# Nanobody swaps against the CapF C-terminal domain

The target was capsular polysaccharide assembling protein CapF C-terminal domain-containing protein, from Alphaproteobacteria.

Target sequence: MIIKDIKKNFEDDRGIITDIITKERIDYVTIITNKKGAIRGNHYHKETIQYLYVLEGSILVASQFEGKEIEKKILNAGSLLFNEAYERHAIKSMEDSKLLILTRGLRGGKDYESDTYKLASPLIT

Starting nanobody, numbered sequentially along the chain: QVQLVESGGGLVQAGGTLKLSCAASGSIDDFASMAWYRQAPGKQRELVASIISKDYKVYADSVKGRFTISKDNAENTLYLRMNSLKPEDTAVYYCKAIDTWSTNLDSYWGQGTQVTVSS

Here is the predicted structure of the unmutated complex.
Amino acid sequence: MIIKDIKKNFEDDRGIITDIITKERIDYVTIITNKKGAIRGNHYHKETIQYLYVLEGSILVASQFEGKEIEKKILNAGSLLFNEAYERHAIKSMEDSKLLILTRGLRGGKDYESDTYKLASPLIT
Amino acid sequence: QVQLVESGGGLVQAGGTLKLSCAASGSIDDFASMAWYRQAPGKQRELVASIISKDYKVYADSVKGRFTISKDNAENTLYLRMNSLKPEDTAVYYCKAIDTWSTNLDSYWGQGTQVTVSS
């Protein structure tokens, strides 16, 4: 999995400006809130790629490529996750959390469901 | 600023072979990943093959066993060797790199190279 702790571009008495990603076409921008203990994912996509930015709280993320070991990490506010196509992924909210999801490809409705491949063995339970 | 330039596309008969090249303006060891994507008319841009981290390679189901991704660090070039080409492989092929060195996550895309497979 690709993870980046995003740093501010500029700060003054009015506040902070932070660029998260650049030079990428995004088809959908989604806010997700999670209660502590919520689990999402345990799947992969063939066409869809996603960026996950932690706005508030913390999450456990898990990733696996076919034939490789499961990787796990805690992401806190300010962390960005990129999941490639064919990357198996799941998250568990370790506290109440707020996430920004940036999606290229299929998102929402039946089109997203048609490009979602559930795992027989969950990465997180 | 990183530049990616694809070459090697063209018209080929079904069953044929092509080799695509993506020349990078900097060291390709510095990228977190490099990949080939493709887009056919009216379709979404989809992953073809990727090299992630060191040398872990990912292939789309539709190209496994036919396509090979590789990189040459000395030439700063990513390759895609395409064997047993089919008409459904017809698309614009794009090189992508992900850089995590800056303050944000940067994606770099090439301009694309057209591959046309005739029956």

Every structure and effect on binding here is a computational prediction, and none was measured.

## The base of CDR3 and the CDR2 edge

Trial 1 introduced p.Ser107Phe, and what we saw was tighter predicted binding. The binder's Ser107 had made a backbone-to-backbone hydrogen bond with target Thr22, whereas Phe107 packed against target Ile21, Glu24 and Tyr51. Binder Thr103 and Leu105 also lost backbone bonds, while Ser50 and Ile52 gained contacts with target Glu84. Covering a partly hydrophobic patch with a ring apparently outweighed the lost backbone pairing. This design became the template, the running best on which further swaps were made.

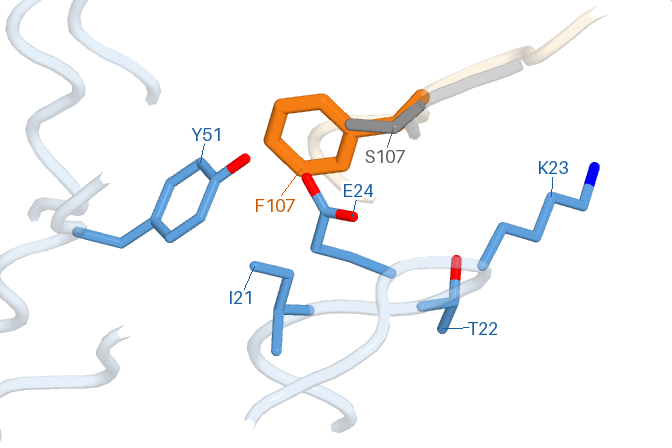
The p.Ser107Phe swap beside target Ile21, Thr22, Glu24 and Tyr51, with the old side chain gray, the new one orange and target residues blue. Each close-up shows one of several predicted models, with close polar atoms joined by dashes; some don't hold up in repeat predictions, and the text doesn't count them.

In trial 2, p.Tyr56Thr/p.Thr100Asn gave a binder predicted to be roughly equivalent to the template. In CDR2, Tyr56 had rested on target Phe65 and Lys68, and the shorter threonine reached only Phe65. In CDR3, Thr100 had a backbone hydrogen bond to target Lys4, which Asn100 merely grazed. Neither lost contact seemed essential, and the template stayed as it was.

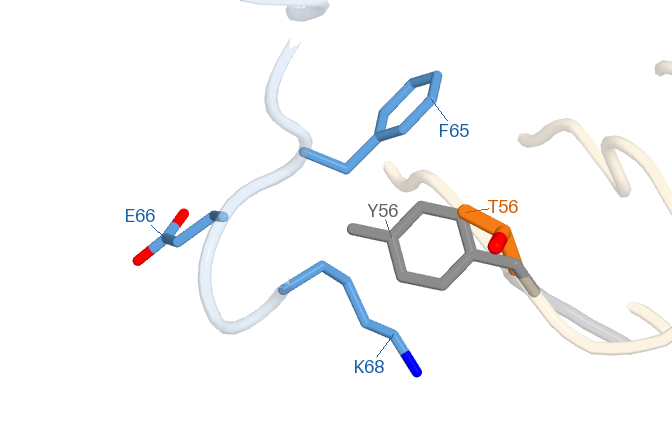
The p.Tyr56Thr swap with target Phe65, Glu66 and Lys68.

The p.Tyr56Ile/p.Phe107Trp variant of trial 3 probably bound about equally well, going by the model. Binder Ile56 kept target Phe65 and gave up Lys68, as threonine had. Trp107 retained all three of the phenylalanine's partners and added target Phe82. The patch evidently had room for a larger aromatic, but with no net gain, neither swap was kept.

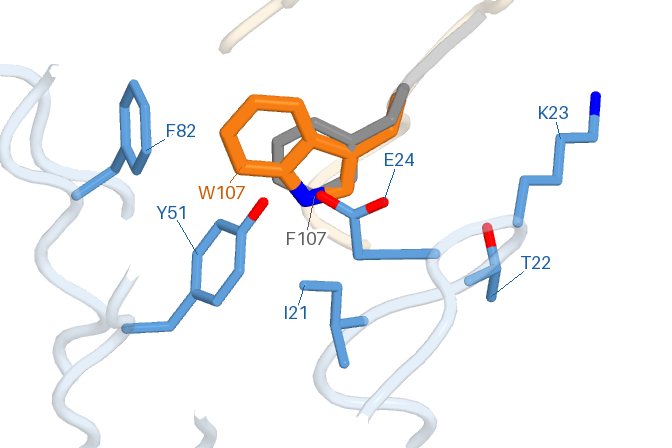
The p.Phe107Trp swap with target Ile21, Glu24, Tyr51 and Phe82.

## CDR1 and the length of CDR3

Once p.Ser33Arg/p.Thr103Ala/p.Tyr108Ser was in the sequence for trial 4, predicted affinity was lower. In CDR1, Ser33 had only brushed target Ile2 and Glu84, while Arg33 packed on both and formed a salt bridge with Glu84. However, binder Tyr37, Leu47 and Ile52 all lost contacts with that glutamate. Ser108 gave up the tyrosine's packing on target Lys23, and position 103 stayed in light contact. The new salt bridge may have disrupted more than it supplied, though the three swaps could not be separated. All were dropped.

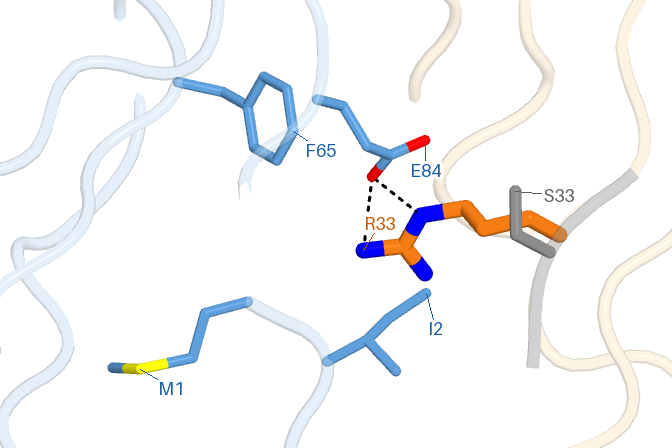
The p.Ser33Arg swap with target Met1, Ile2, Phe65 and Glu84.

Following p.Tyr56Phe/p.Asn104Asp/p.Leu105Ser in trial 5, the modelled complex was far less stable. The binder could not be placed reliably, so there were no new contacts to read. In the template, Leu105 had packed on target Lys4 and Leu80, and Asn104 had lightly touched several target residues, including Asp19. Losing a hydrophobic anchor and putting an acid near another acid were both plausible causes. Phe56 was a weaker suspect, since bigger changes there had been tolerated. The template was retained.

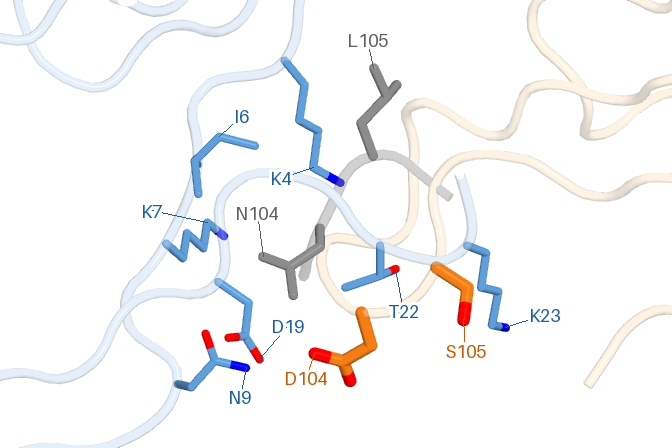
The p.Leu105Ser and p.Asn104Asp swaps laid onto the earlier design's pose, with target Lys4, Ile6, Lys7, Asp19 and Thr22.

Carrying p.Tyr56Thr/p.Thr100Asn/p.Trp101Gly, the trial 6 binder showed improved predicted binding over the template. The first two swaps had been neutral together in trial 2, so Gly101 made the difference in this background. Binder Trp101 had hardly touched target Lys4, whereas glycine hydrogen-bonded to it through the backbone, and Ser102 lost its own such bond. Binder Asn104 gained packing on target Ile6, and Leu105 traded target Leu80 for Ile2. Glycine's flexibility probably let the loop settle differently against the target's N-terminal stretch. All three swaps entered the template.

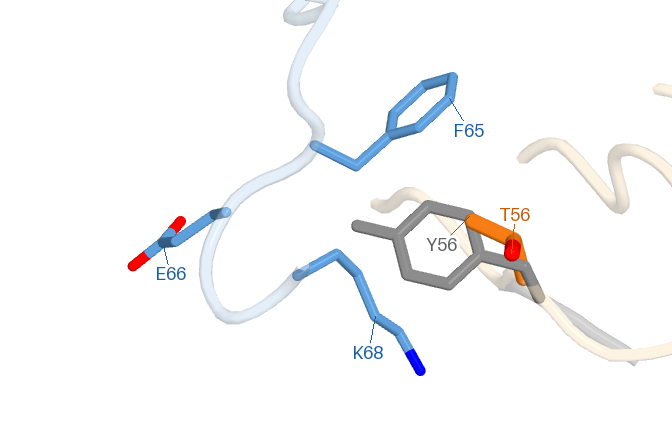
The p.Tyr56Thr swap with target Phe65, Glu66 and Lys68.

When trial 7 introduced p.Ser33Lys/p.Gly101Phe/p.Asn104Asp, the result was much looser predicted binding. Binder Phe101 lost the backbone bond to target Lys4 and found no lasting partner. Asp104 only skimmed Lys4, giving up the asparagine's packing on target Ile6 and its bond to the Lys7 backbone. Lys33 packed on target Ile2, but binder Ala32 and Ile52 lost contact with it. This was a second large drop involving Asp104, although the loss of glycine could also explain it. Nothing was carried forward.

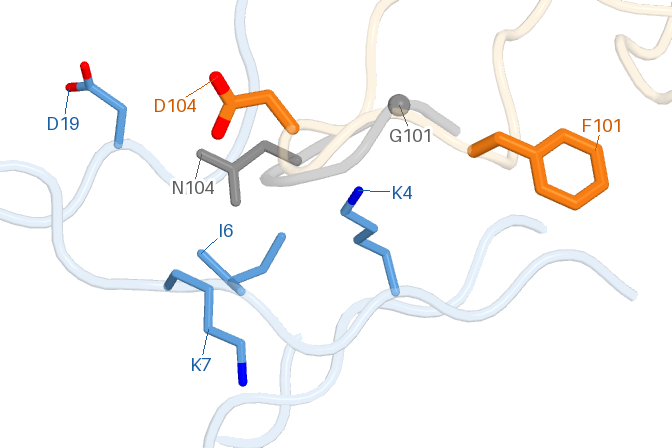
The p.Asn104Asp and p.Gly101Phe swaps with target Lys4, Ile6, Lys7 and Asp19.

In trial 8, p.Lys96Tyr/p.Thr103Asp made a far poorer binder than the template in the model. Binder Lys96 had formed a salt bridge with target Glu24 and a hydrogen bond with Tyr51. Tyrosine hydrogen-bonded to both but could not pair with the charge. Asp103 packed on target Lys7, while binder Tyr37, Leu47 and Ser50 lost contacts with target Glu84. Removing a positive charge and wedging in a ring may have unsettled this face, though Asp103 could have contributed. The variant was set aside.

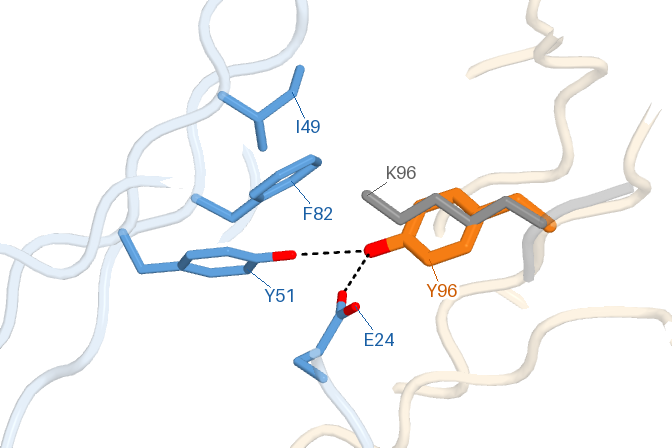
The p.Lys96Tyr swap with target Glu24, Ile49, Tyr51 and Phe82.

## The CDR3 tip and CDR1

The p.Ala32Leu/p.Asn104Arg variant of trial 9 was predicted to bind the target better. Binder Leu32 packed on target Ile2 as alanine had, with more hydrophobic surface to offer. Position 104 changed partners, leaving target Ile6 and Lys7 as the arginine packed on and hydrogen-bonded to Thr22. A positive charge might also suit the neighbourhood of target Asp19, although no salt bridge appeared. The gain came despite a few losses, including binder Tyr108's packing on target Lys23. Either swap could have been responsible, and both joined the template.

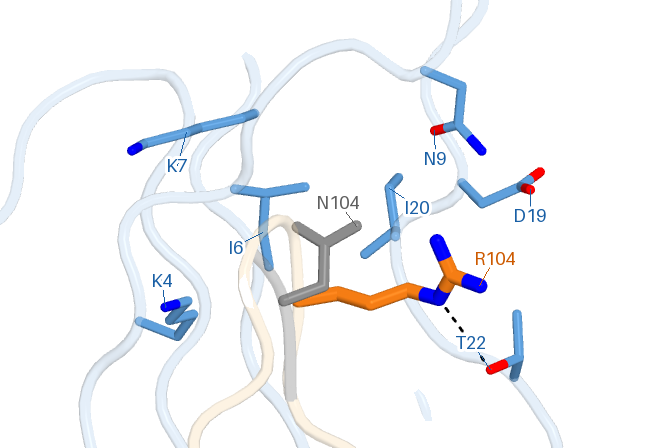
The p.Asn104Arg swap with target Ile6, Lys7, Asp19 and Thr22.

With p.Ser102Glu/p.Thr103Ile in the sequence for trial 10, computed affinity was essentially unchanged. Binder Glu102, like serine, only grazed target Lys4 and Lys7, forming no salt bridge. Ile103 kept threonine's packing and backbone pairing with Lys7, which makes sense for a bond that needs no particular side chain. Binder Arg104 added hydrogen bonds to target Asn9 and the Asp19 backbone without evident benefit. The template stood.

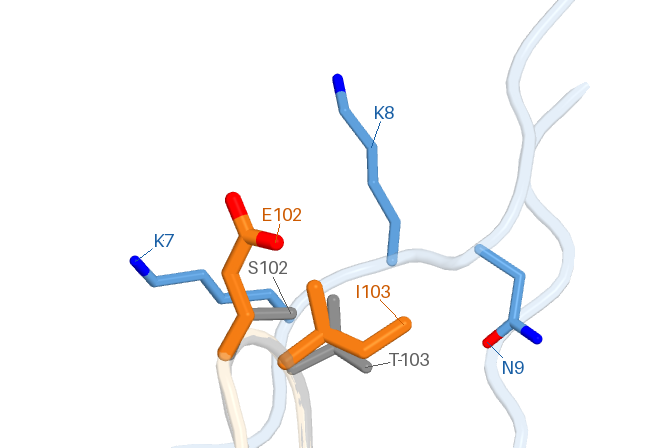
The p.Thr103Ile and p.Ser102Glu swaps with target Lys7, Lys8 and Asn9.

Following p.Asp29Ala/p.Ser102Glu/p.Thr103Ile in trial 11, the predicted complex was about as stable as the template's. Positions 102 and 103 behaved as before. The added swap was in CDR1, where neither aspartate nor alanine had a persistent target contact, which probably explains its lack of effect. None of the three was adopted.

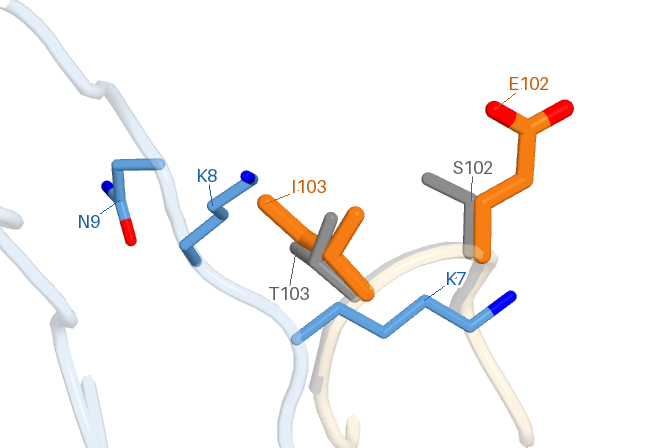
The p.Thr103Ile and p.Ser102Glu swaps with target Lys7, Lys8 and Asn9.

Carrying p.Arg104Trp alone, the trial 12 binder was impaired in predicted binding. Tryptophan packed on target Asn9 and Asp19 and hydrogen-bonded to the Asp19 backbone, but the arginine's contacts with Thr22 were gone. This single swap suggested that a long, flexible, positive side chain suited this polar site better than a rigid aromatic. Arg104 stayed.

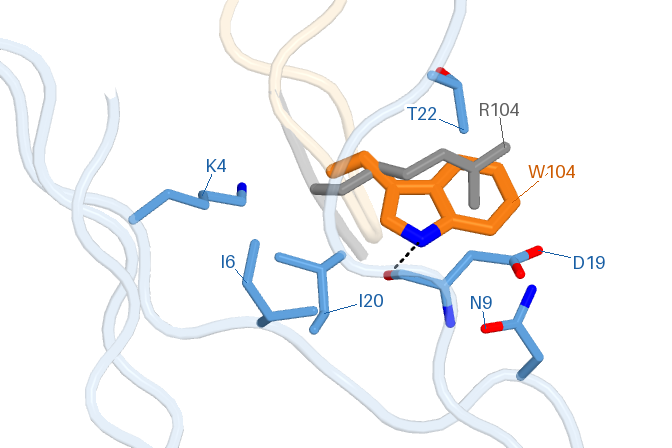
The p.Arg104Trp swap with target Asn9, Asp19, Ile20 and Thr22.

Introducing p.Ser102Pro/p.Arg104Gly in trial 13 gave looser predicted binding. Binder Pro102 remained in slight contact with target Lys4 and Lys7, and Gly104 exchanged the Thr22 contacts for a backbone bond to Lys4. Further off, binder Lys96 lost its salt bridge with target Glu24, and Leu105 came off target Ile2. That fitted a role for arginine in holding the loop, though proline's rigidity might also have reshaped it. Both swaps were discarded.

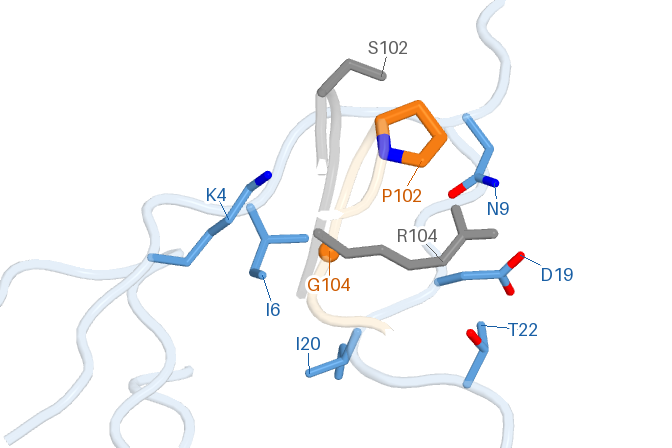
The p.Arg104Gly and p.Ser102Pro swaps with target Lys4, Asn9, Asp19 and Thr22.

## The Tyr51 patch and the Ile2 edge

In trial 14, p.Asn100Leu/p.Thr103Val/p.Phe107Ile produced a poorer predicted binder than the template. Binder Ile107 still reached target Ile21 and Tyr51 but no longer Glu24. Leu100 replaced asparagine's hydrogen bond to target Lys4 with packing, and Leu105 lost target Ile2. Val103 preserved the contacts with target Lys7, so the smaller side chain at 107 and the lost polar group at 100 were the likelier causes. The template did not change.

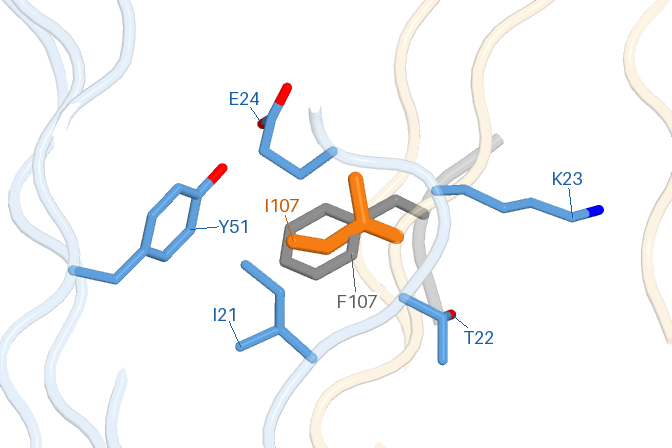
The p.Phe107Ile swap with target Ile21, Glu24 and Tyr51.

The p.Leu32Asn/p.Phe107Leu variant of trial 15 probably bound worse, according to the prediction. Binder Leu107 kept target Ile21 and Glu24 but missed Tyr51. Asn32 stayed on target Ile2 and added a hydrogen bond to Lys4, while CDR3's bonds to that lysine rearranged and binder Lys96 lost its salt bridge. Neither aliphatic residue at 107 had spanned the whole patch, although neither was tried alone. These swaps were also left out.

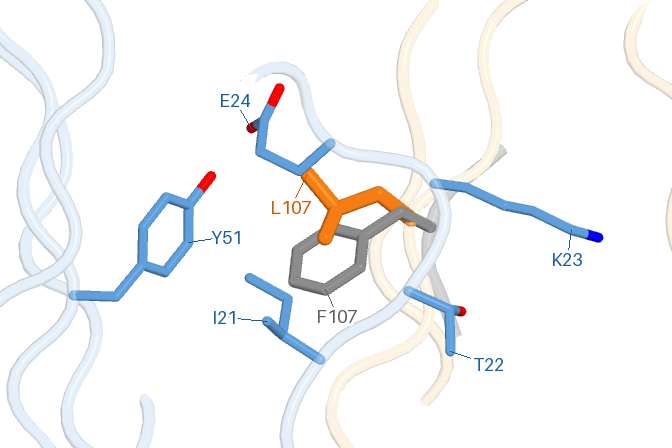
The p.Phe107Leu swap with target Ile21, Glu24 and Tyr51.

Once p.Ser33Leu/p.Ser102Glu was in place for trial 16, predicted affinity was about the same. Binder Leu33 packed on target Ile2 and Phe82, where serine had only brushed Ile2, and Glu102 again made little contact. Binder Arg104 gained a bond to target Asn9 but lost its packing on Thr22. The contacts did not clearly explain why the extra hydrophobic packing brought no gain, and the template was kept.

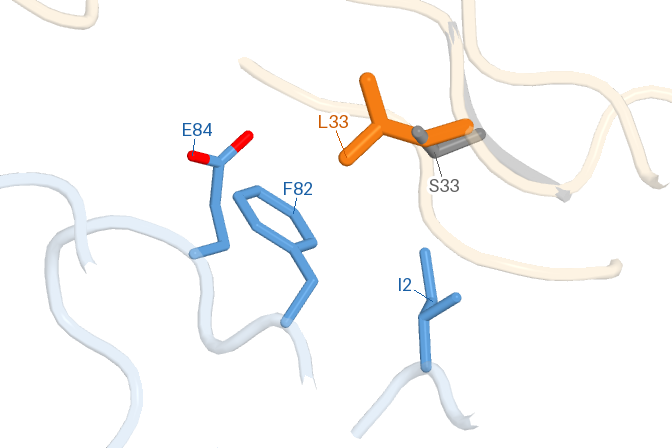
The p.Ser33Leu swap with target Ile2, Phe82 and Glu84.

## The whole interface

The best design was the one from trial 9, carrying p.Ala32Leu/p.Tyr56Thr/p.Thr100Asn/p.Trp101Gly/p.Asn104Arg/p.Ser107Phe. It was predicted to bind far better than the starting nanobody, with a confidently modelled interface.

Final sequence: QVQLVESGGGLVQAGGTLKLSCAASGSIDDFLSMAWYRQAPGKQRELVASIISKDTKVYADSVKGRFTISKDNAENTLYLRMNSLKPEDTAVYYCKAIDNGSTRLDFYWGQGTQVTVSS

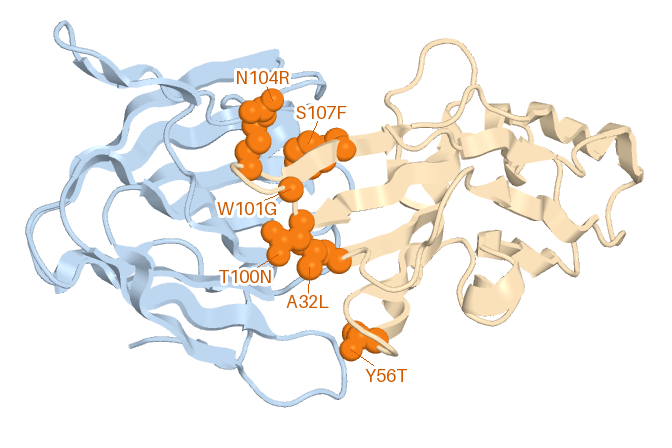
The whole final complex, with the target pale blue, the binder pale orange and side chains that differ from the start as orange spheres.

The predictions favored an aromatic at binder position 107, spanning target Ile21, Glu24 and Tyr51, with Lys96 paired to Glu24. Along the rest of CDR3, they favored Gly101 and a polar residue at 100 beside target Lys4, and arginine at 104 against target Thr22. Binder leucines at 32 and 105 covered target Ile2, though neither was tested alone.

The framework and CDR2 supplied the other face. Binder Tyr37, Leu47, Ser50 and Ile52 surrounded target Glu84, Val58 packed on target Phe65 and Tyr86, and Asp61 and Lys64 paired with target Lys46 and Glu66. Binder positions 29, 56, 102 and 103 accepted changes with little predicted effect.

The clearest thing to avoid was tryptophan in place of the binder's Arg104. On evidence from combined swaps only, the predictions also disfavored aspartate or glycine at 104, a positive residue at 33, an aliphatic one at 107, and the loss of Lys96, Gly101 or Leu105.